The target is an ASCH domain-containing protein, with the sequence: MLTLPIKRKWFDMICKGQKREEYREPSEYWRVRFNKAMNEYHGCRGQVFKVFPIQIRAGYRADCPTAKLWVHCIYGKGGAREWGANPEKNYFVLQILHVEKIENWEWRD

The starting binder is a nanobody, numbered sequentially along its chain: QLQLVESGGGLVQAGGSMRLSCAASRNVDGYILGWHRQAPGKQRELVAKIGLYATKYADSVKGRFTISRDNTKNTVYLQMNSLKVEDTAVYYCAAELLLRGETYWGQGTQVTVSS

Predicted structure:
């Protein structure tokens, strides 16, 4: 399962349900990683734009917060500025459909 | 405009239970929903919050109160068990969008716990 480090601010918003998208630059590096993660779950090469699981983490310590996300990866222009995107750039957009297995995390205000 | 309407308050004996409901006038899927309370002579305080995937409780109500939501009915609930006289307050429903600093409030419902 692909693991993505996320800044704690964005991790918190995802767990609260207030951030519904995560963004990555539309590079070959990310294309390969997302395709691999999708194929590992679905058991098929070349499948794109399907739902697959990833892990996110807020830090690198063994006890850092983690969560499992169910995502739909699309390629497109835009993104929410309030979620750290430039609305005028293209991204691999991870649409967050569900969050589960939130561990080592407490709600901060 | 989002409207919140509380119901379910009233008089209850100490040790008893009560369930509050709060209905929203439209979809609140992206909101953090919550309950606050204000006792006579005191400032309004958080009781509980619920997002899509997580909850938070004030220390004074942990283990006694349970917040839940039903997004198909745009409704948030507060189940209050083992009620104490100090739980007596006006209870307010709230809906928040954190990045916008937007908070909507209900009119409040009185909860009175008698010994």
């Amino acid at each position: 399962m692909l693991t993505l480090p996320i800044k704690r601010k964005w991790f918190d918003m995802i767990c609260k349900g207030q951030k519904r998208e995560e963004y990555r630059e539309p590079s070959e590096y990310w294309r390969v990683r997302f395709n691999k993660a999708m194929n590992e779950y679905h058991g098929c090469r070349g499948q794109v734009f399907k739902v697959f699981p990833i892990q996110i983490r807020a830090g690198y310590r063994a006890d850092c917060p983690t969560a499992k996300l169910w995502v739909h990866c699309i390629y497109g222009k835009g993104g929410a500025r309030e979620w750290g995107a430039n609305p005028e750039k293209n991204y691999f957009v991870l649409q967050i459909l569900h969050v589960e297995k939130i561990e080592n995390w407490e709600w901060r205000d | 405009q989002l409207q919140l309407v509380e119901s379910g308050g009233g008089l209850v004996q100490a040790g008893g239970s009560m369930r509050l409901s709060c209905a929203a006038s439209r979809n609140v899927d992206g909101y953090i929903l919550g309950w606050h309370r204000q006792a006579p002579g005191k400032q309004r305080e958080l009781v509980a919050k619920i997002g899509l995937y997580a909850t938070k409780y004030a220390d004074s109500v942990k283990g006694r109160f349970t917040i839940s939501r039903d997004n198909t009915k745009n409704t948030v609930y507060l189940q209050m068990n083992s009620l104490k006289v100090e739980d007596t307050a006006v209870y307010y429903c709230a809906a928040e969008l954190l990045l916008r600093g937007e908070t909507y409030w209900g009119q409040g419902t009185q909860v009175t716990v008698s010994s």

All structures and outcomes below are computed predictions, and none has been confirmed by experiment.

Round 1 makes the binder substitutions I32F in CDR1 and Y53W in CDR2, and our model suggests that they greatly hinder recognition of the target. In the starting design, I32 rests against target K16, Q18 and W107, while Y53 covers target C15, G17, H98 and V99. Both side chains grow, but the variant cannot be placed reliably, so neither can be singled out. The starting design remains the incumbent, the best design so far.

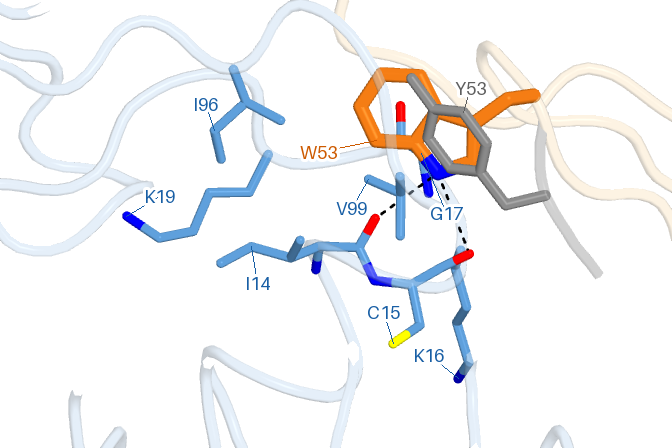
Y53W near target C15, G17 and V99, with the old side chain in gray, the new one in orange and target residues in blue. Dashes in these pictures mark polar contacts in a single prediction; the text follows the consensus of the predictions, so the two can differ.

Round 2 combines D29E and I32N in CDR1, which, put simply, are predicted to make the binder stick much less tightly. The incumbent's D29 forms a salt bridge and a backbone hydrogen bond with target R20. Glutamate lengthens that acidic side chain, and asparagine puts a polar amide where isoleucine meets target W107. Either could be costly, but no dependable complex emerges to distinguish them.

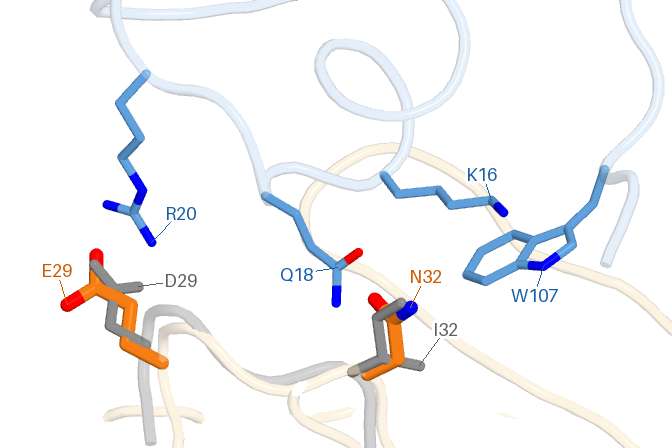
I32N and D29E with target K16, Q18, R20 and W107.

Carrying G30V and Y53P in round 3, the binder forms a predicted interaction far weaker than the incumbent's. G30 in CDR1 makes a backbone hydrogen bond to target Q18. Valine restricts a flexible backbone, while proline constrains CDR2 and removes its aromatic contact at 53. Distorted loops are plausible, although the binding geometry is unresolved.

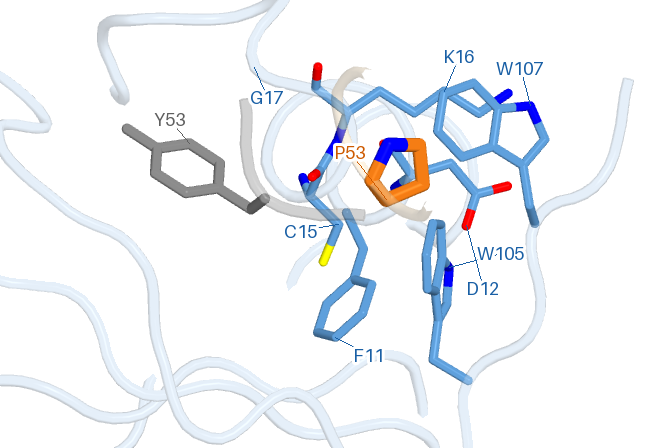
Y53P laid onto the earlier design's pose, with target C15, K16, G17, W105 and W107.

The Y31F and L52Y variant of round 4 is computed to be a much weaker binder than the incumbent. Binder Y31 only grazes target Q18, whereas L52 lies against target G17 and shares a main-chain hydrogen bond with target K16. A bulky ring at 52 may disturb this close approach, but the variant's placement is too uncertain to tell.

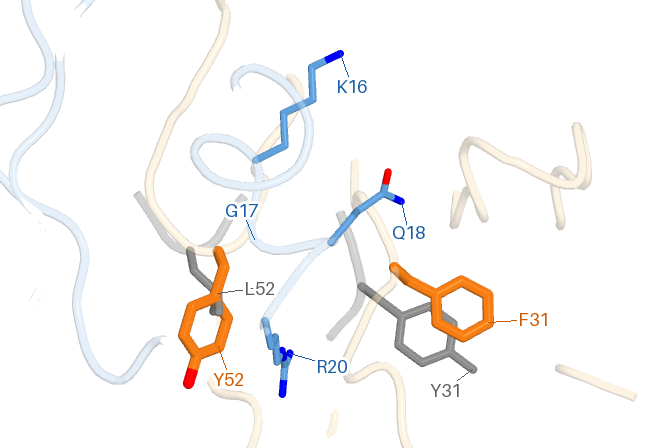
L52Y and Y31F beside target K16, G17, Q18 and R20.

In round 5, Y53W alone leaves the nanobody a stronger predicted binder. Tryptophan keeps the contacts with target C15, H98 and V99 and exchanges target G17 for target L97. The larger indole probably covers this partly hydrophobic strand more fully. Y53W is carried forward, and its benefit here implicates I32F, alone or in combination, in the loss of round 1.

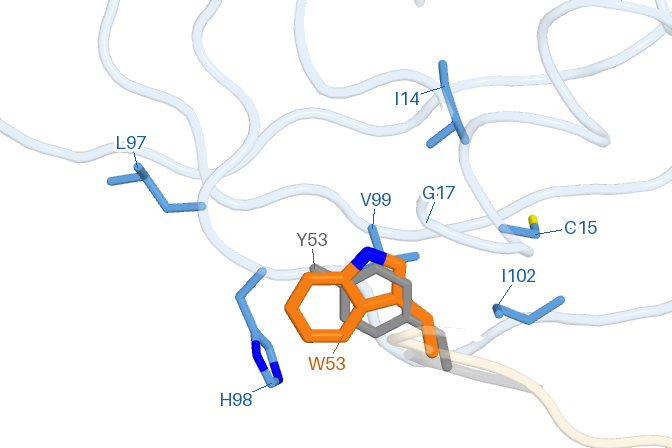
Y53W among target C15, G17, L97, H98 and V99.

Round 6 pairs D29E with G51A, and our model suggests that recognition suffers severely. Alanine at 51 in CDR2 settles against target K16 and W107, which glycine hardly reaches. E29, however, gives up the salt bridge and hydrogen bond to target R20. Preserving the charge does not preserve that pairing here, and the added packing either fails to compensate or is itself unwelcome.

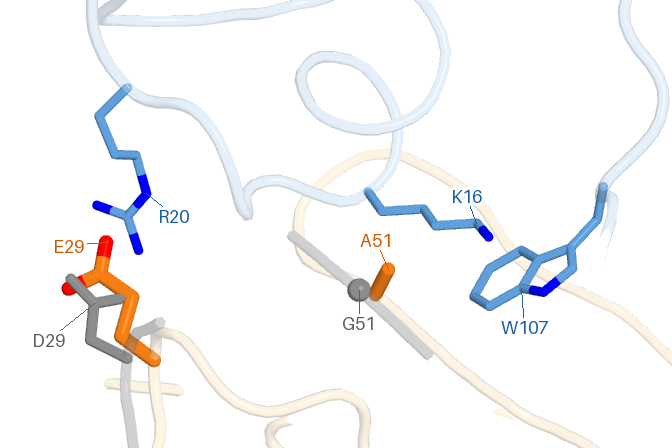
G51A and D29E with target K16, R20 and W107.

Round 7 introduces G30D in CDR1 and L97N in CDR3, which are expected to make the binder stick more tightly. D30 retains the backbone hydrogen bond to target Q18 and takes over the salt bridge to target R20 from binder D29. Binder residue 97 only brushes target Q18 before and after. Position 30 may be the better place for the acid, although the substitutions are not separated. Both enter the incumbent.

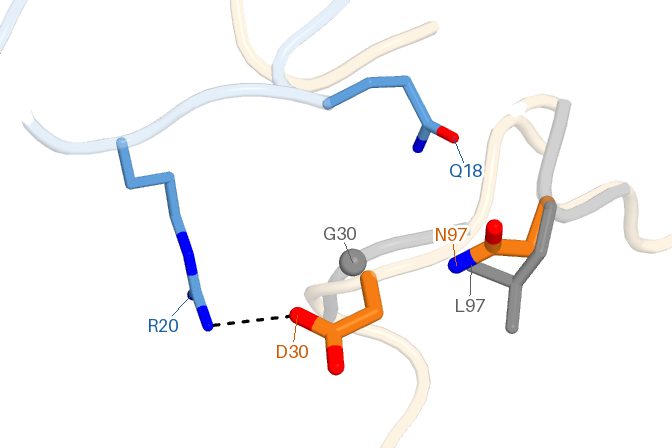
G30D and L97N near target Q18 and R20.

With the reversions W53Y and N97L in round 8, the binder forms a modelled interaction much weaker than the incumbent's. Tyrosine withdraws from target L97 and returns to target G17, while binder residue 97 stays peripheral. The smaller ring is the likelier cause, in agreement with round 5, but an effect of leucine on CDR3 cannot be excluded.

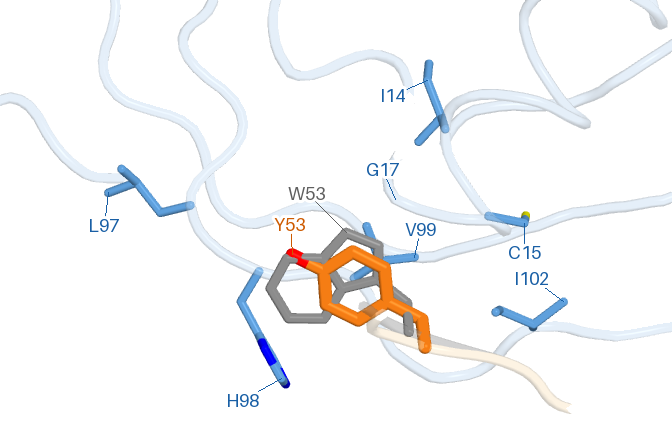
W53Y against target C15, G17, L97, H98 and V99.

The round 9 variant, with L52I and T55V in CDR2, is predicted to bind far more weakly than the incumbent. I52 still meets target G17 and restores the main-chain hydrogen bond to target K16, which the incumbent lacks at this stage. V55, like threonine, scarcely reaches target W107. These contacts do not explain the loss.

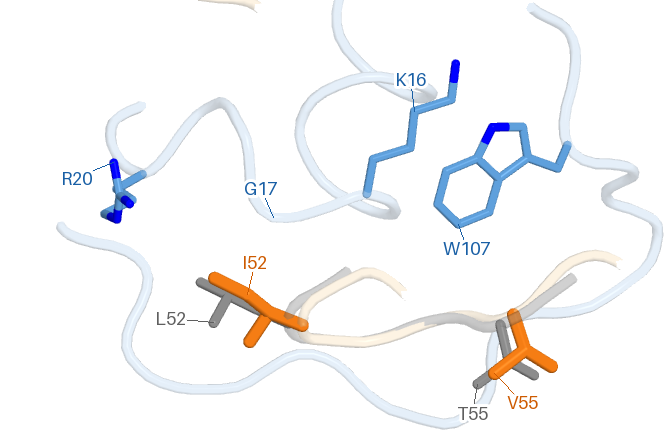
L52I and T55V with target K16, G17, R20 and W107.

In round 10, A54M leaves the nanobody a much weaker binder in the prediction. Alanine in CDR2 sits against target W105 and W107. Methionine extends to target C15 and I102 as well, and binder W53 gains a hydrogen bond to the backbone of target I14. More contact is therefore no guarantee of improvement. The position may suit only a small side chain, though the contacts themselves reveal no penalty.

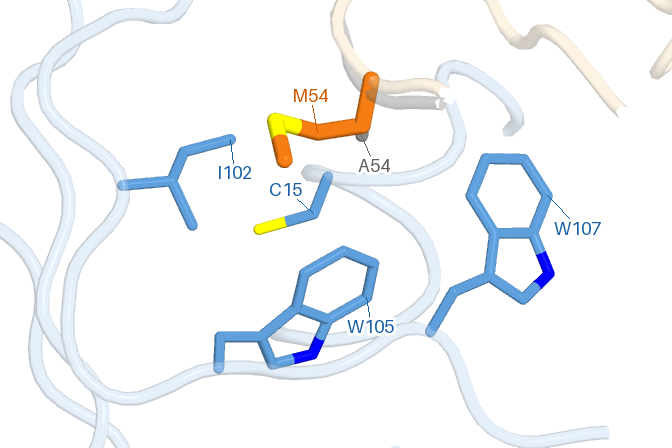
A54M among target C15, I102, W105 and W107.

Round 11 applies D30G and W53Y, which our model suggests sharply hinder recognition. Glycine forfeits the salt bridge to target R20 and the hydrogen bond to target Q18, and tyrosine again loses target L97. Binder L98 also loses its backbone hydrogen bond to target Q18. The decline plausibly reflects weakening of both the polar and the aromatic contacts.

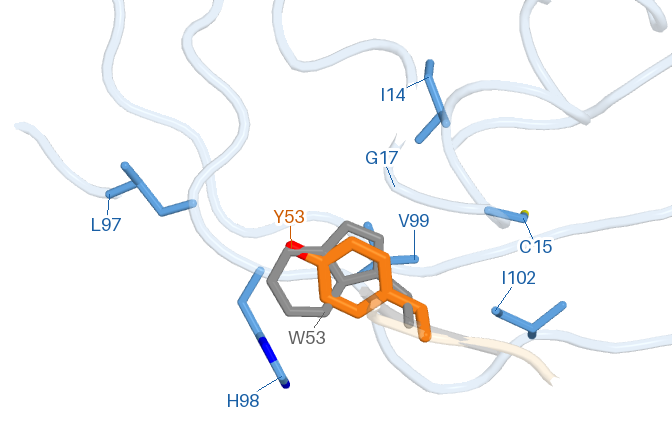
W53Y beside target I14, C15, L97, H98 and V99.

Round 12 brings Y31T and K49R, and in plain terms the binder is predicted to stick far less tightly. K49 in CDR2 lies along target W107 and pairs with target D109, while binder Y31 makes little contact. Arginine's broader head may fit poorly despite its charge, or the tyrosine may support the shape of CDR1. Without a credible bound structure, both explanations remain open.

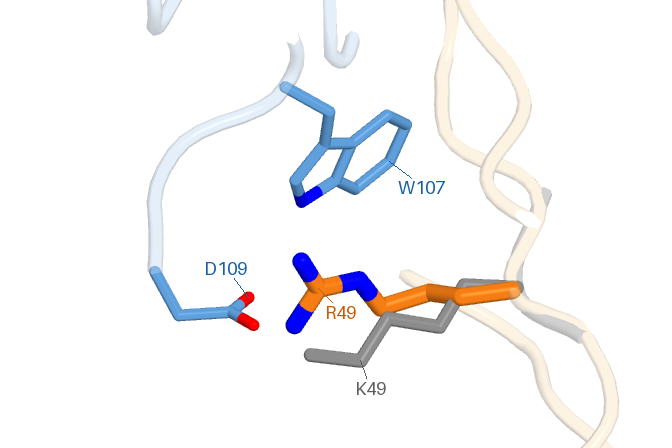
K49R laid onto the earlier design's pose, with target W107 and D109.

Carrying D29I and L99Y in round 13, the binder forms a computed interaction stronger than the incumbent's. Binder D29 has been only marginally engaged with target R20 since round 7, and isoleucine there makes no consistent contact. In CDR3, Y99 keeps leucine's contacts with target M13, E82 and W83 and adds target Q18. The broader ring is the more evident source of the gain, though it is not tested alone. Both substitutions are kept.

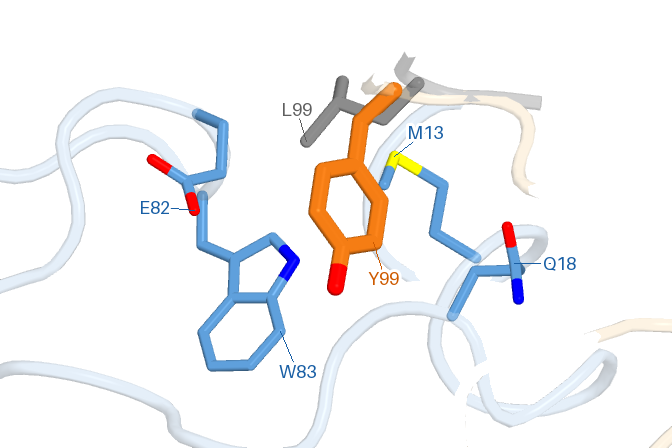
L99Y among target M13, Q18, E82 and W83.

The I32V and W53Y variant of round 14 is a weaker predicted binder than the incumbent. Valine keeps the same partners as isoleucine, while tyrosine once more trades target L97 for G17. Elsewhere, binder E96 gains a backbone hydrogen bond to target Q18, and binder R100 a salt bridge to target E82. These apparently fail to offset the losses, which include the bridge from binder K56 to target D109 and the hold of binder L98 on target Q18.

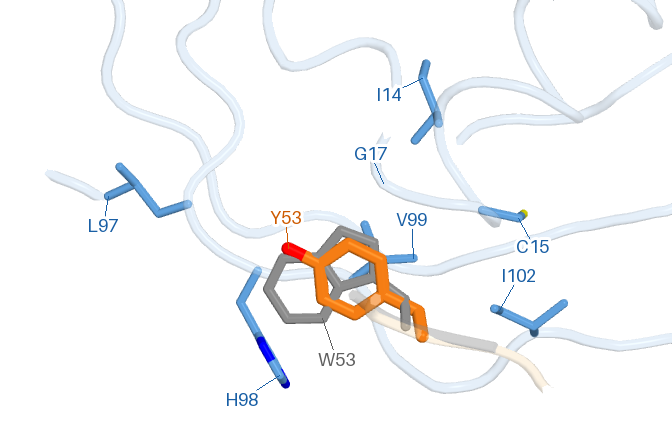
W53Y near target C15, G17, L97, V99 and I102.

In round 15, L98T and Y99L in CDR3 leave the nanobody a weaker binder, as modelled. Threonine loses leucine's packing and backbone hydrogen bond at target Q18, and L99 retains target M13 and E82 but not Q18 or W83. Binder D30 also loses its hydrogen bond to target Q18, suggesting that CDR1 and CDR3 depend on each other around this glutamine.

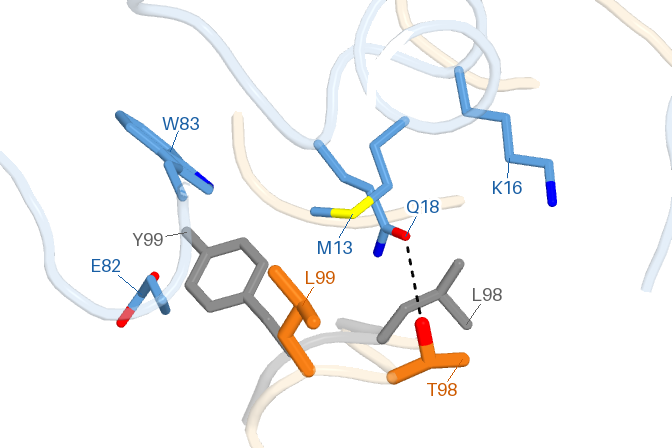
Y99L and L98T with target M13, Q18, E82 and W83.

Round 16 tests D30P and I32F, and our model suggests that they strongly impair recognition. Proline, which has neither a charge nor a backbone amide hydrogen, lets go of target Q18 and R20. F32 keeps isoleucine's partners. Binder A54 gains packing and a main-chain hydrogen bond with target C15, but binder Y99 leaves target M13, E82 and W83. The nanobody may be tilting toward CDR2 at the expense of CDR3.

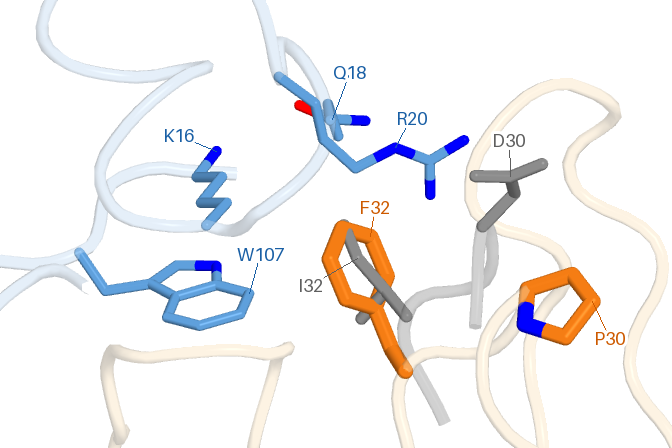
I32F and D30P beside target K16, Q18, R20 and W107.

Round 17 combines T55W and N97H, which, simply put, are expected to loosen the binder's grip greatly. W55 only skims target W107, as threonine does, and H97 has no lasting contact. Binder L98 gains target G17, but D30 loses its hydrogen bond to target Q18, and I32 parts from target K16 and Q18. Larger residues at these edge positions seem to displace CDR1 indirectly.

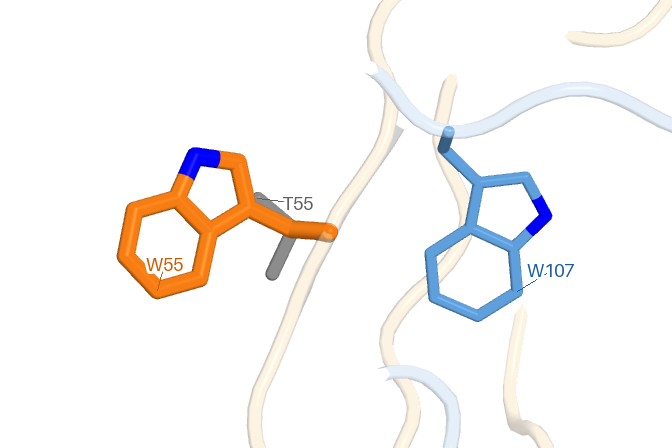
T55W next to target W107.

Bearing K49A and W53K in round 18, the binder forms a predicted interaction far weaker than the incumbent's. Alanine cannot reproduce lysine's salt bridge to target D109 or its reach along target W107. At binder position 53, a flexible, charged chain replaces the indole that covers the target strand. No trustworthy complex results, and either change could be responsible.

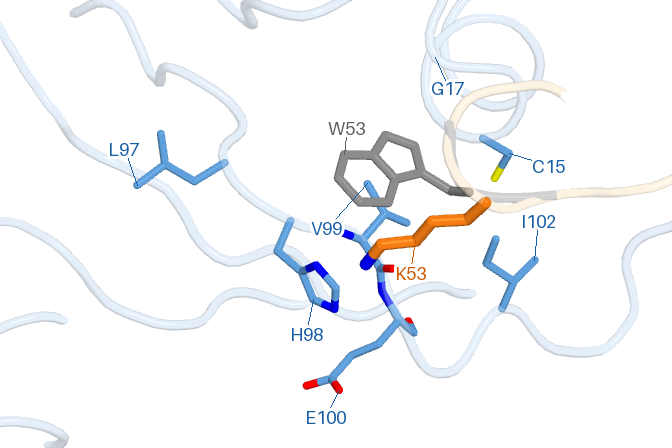
W53K laid onto the earlier design's pose, with target C15, L97, H98, V99 and E100.

The L52I and A54V variant of round 19 is computed to be a much weaker binder than the incumbent. I52 matches the incumbent's leucine, which again hydrogen-bonds to the target K16 backbone, and V54 adds target C15 and K16 to alanine's contacts. However, binder D30 and L98 lose their hydrogen bonds to target Q18, and L98 its packing there. Bulk at 54 may shift the binder, consistent with round 10, although L52I also accompanies the decline in round 9.

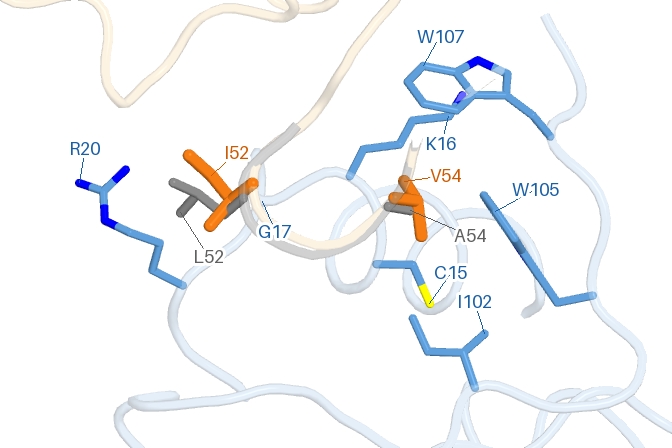
A54V and L52I with target C15, K16, G17, W105 and W107.

The best design overall is the incumbent from round 13, which carries D29I, G30D, Y53W, L97N and L99Y. It has a confidently modelled interface and is predicted to bind far better than the starting nanobody.

Its sequence is: QLQLVESGGGLVQAGGSMRLSCAASRNVIDYILGWHRQAPGKQRELVAKIGLWATKYADSVKGRFTISRDNTKNTVYLQMNSLKVEDTAVYYCAAENLYRGETYWGQGTQVTVSS

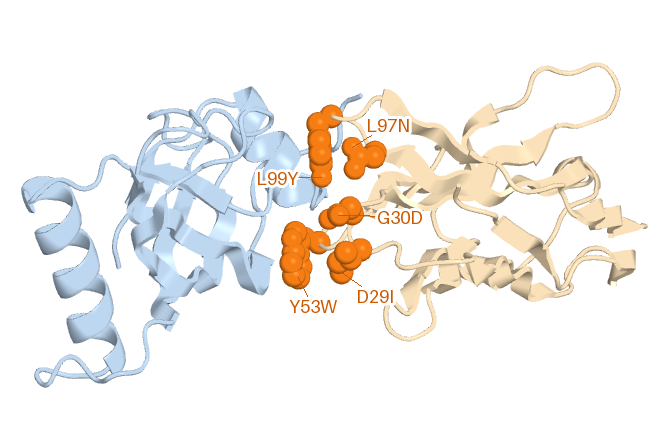
The whole final complex, with the target in pale blue, the binder in pale orange and side chains that differ from the start as orange spheres.

The predictions favor a binder that surrounds the target segment from K16 to R20 and sets aromatic rings on the neighboring surfaces. The clearest preference is tryptophan at binder position 53, against target C15, L97, H98 and V99. Aspartate at 30, bridging to target R20, and tyrosine at 99, against target M13, Q18, E82 and W83, are also favored, although each arrives with a second substitution. With the acid at 30, another at 29 appears dispensable.

The favored interface also keeps isoleucine at 32, against target K16, Q18 and W107, and leucine at 52, beside target K16 and G17. Leucine at 98 joins binder D30 in backbone hydrogen bonding to target Q18. A small alanine at 54 faces target W105 and W107, and lysines at 49 and 56 lie along target W107 while pairing with target D109.

The predictions disfavor a larger residue at binder position 54. On the less certain evidence of paired substitutions, they also disfavor proline at 30 or 53, lysine at 53, an aromatic or polar residue at 32, replacement of K49 or L52, and added bulk at 55 and 97. Variants that gain contacts elsewhere while loosening their hold on target Q18 are consistently predicted to bind more weakly.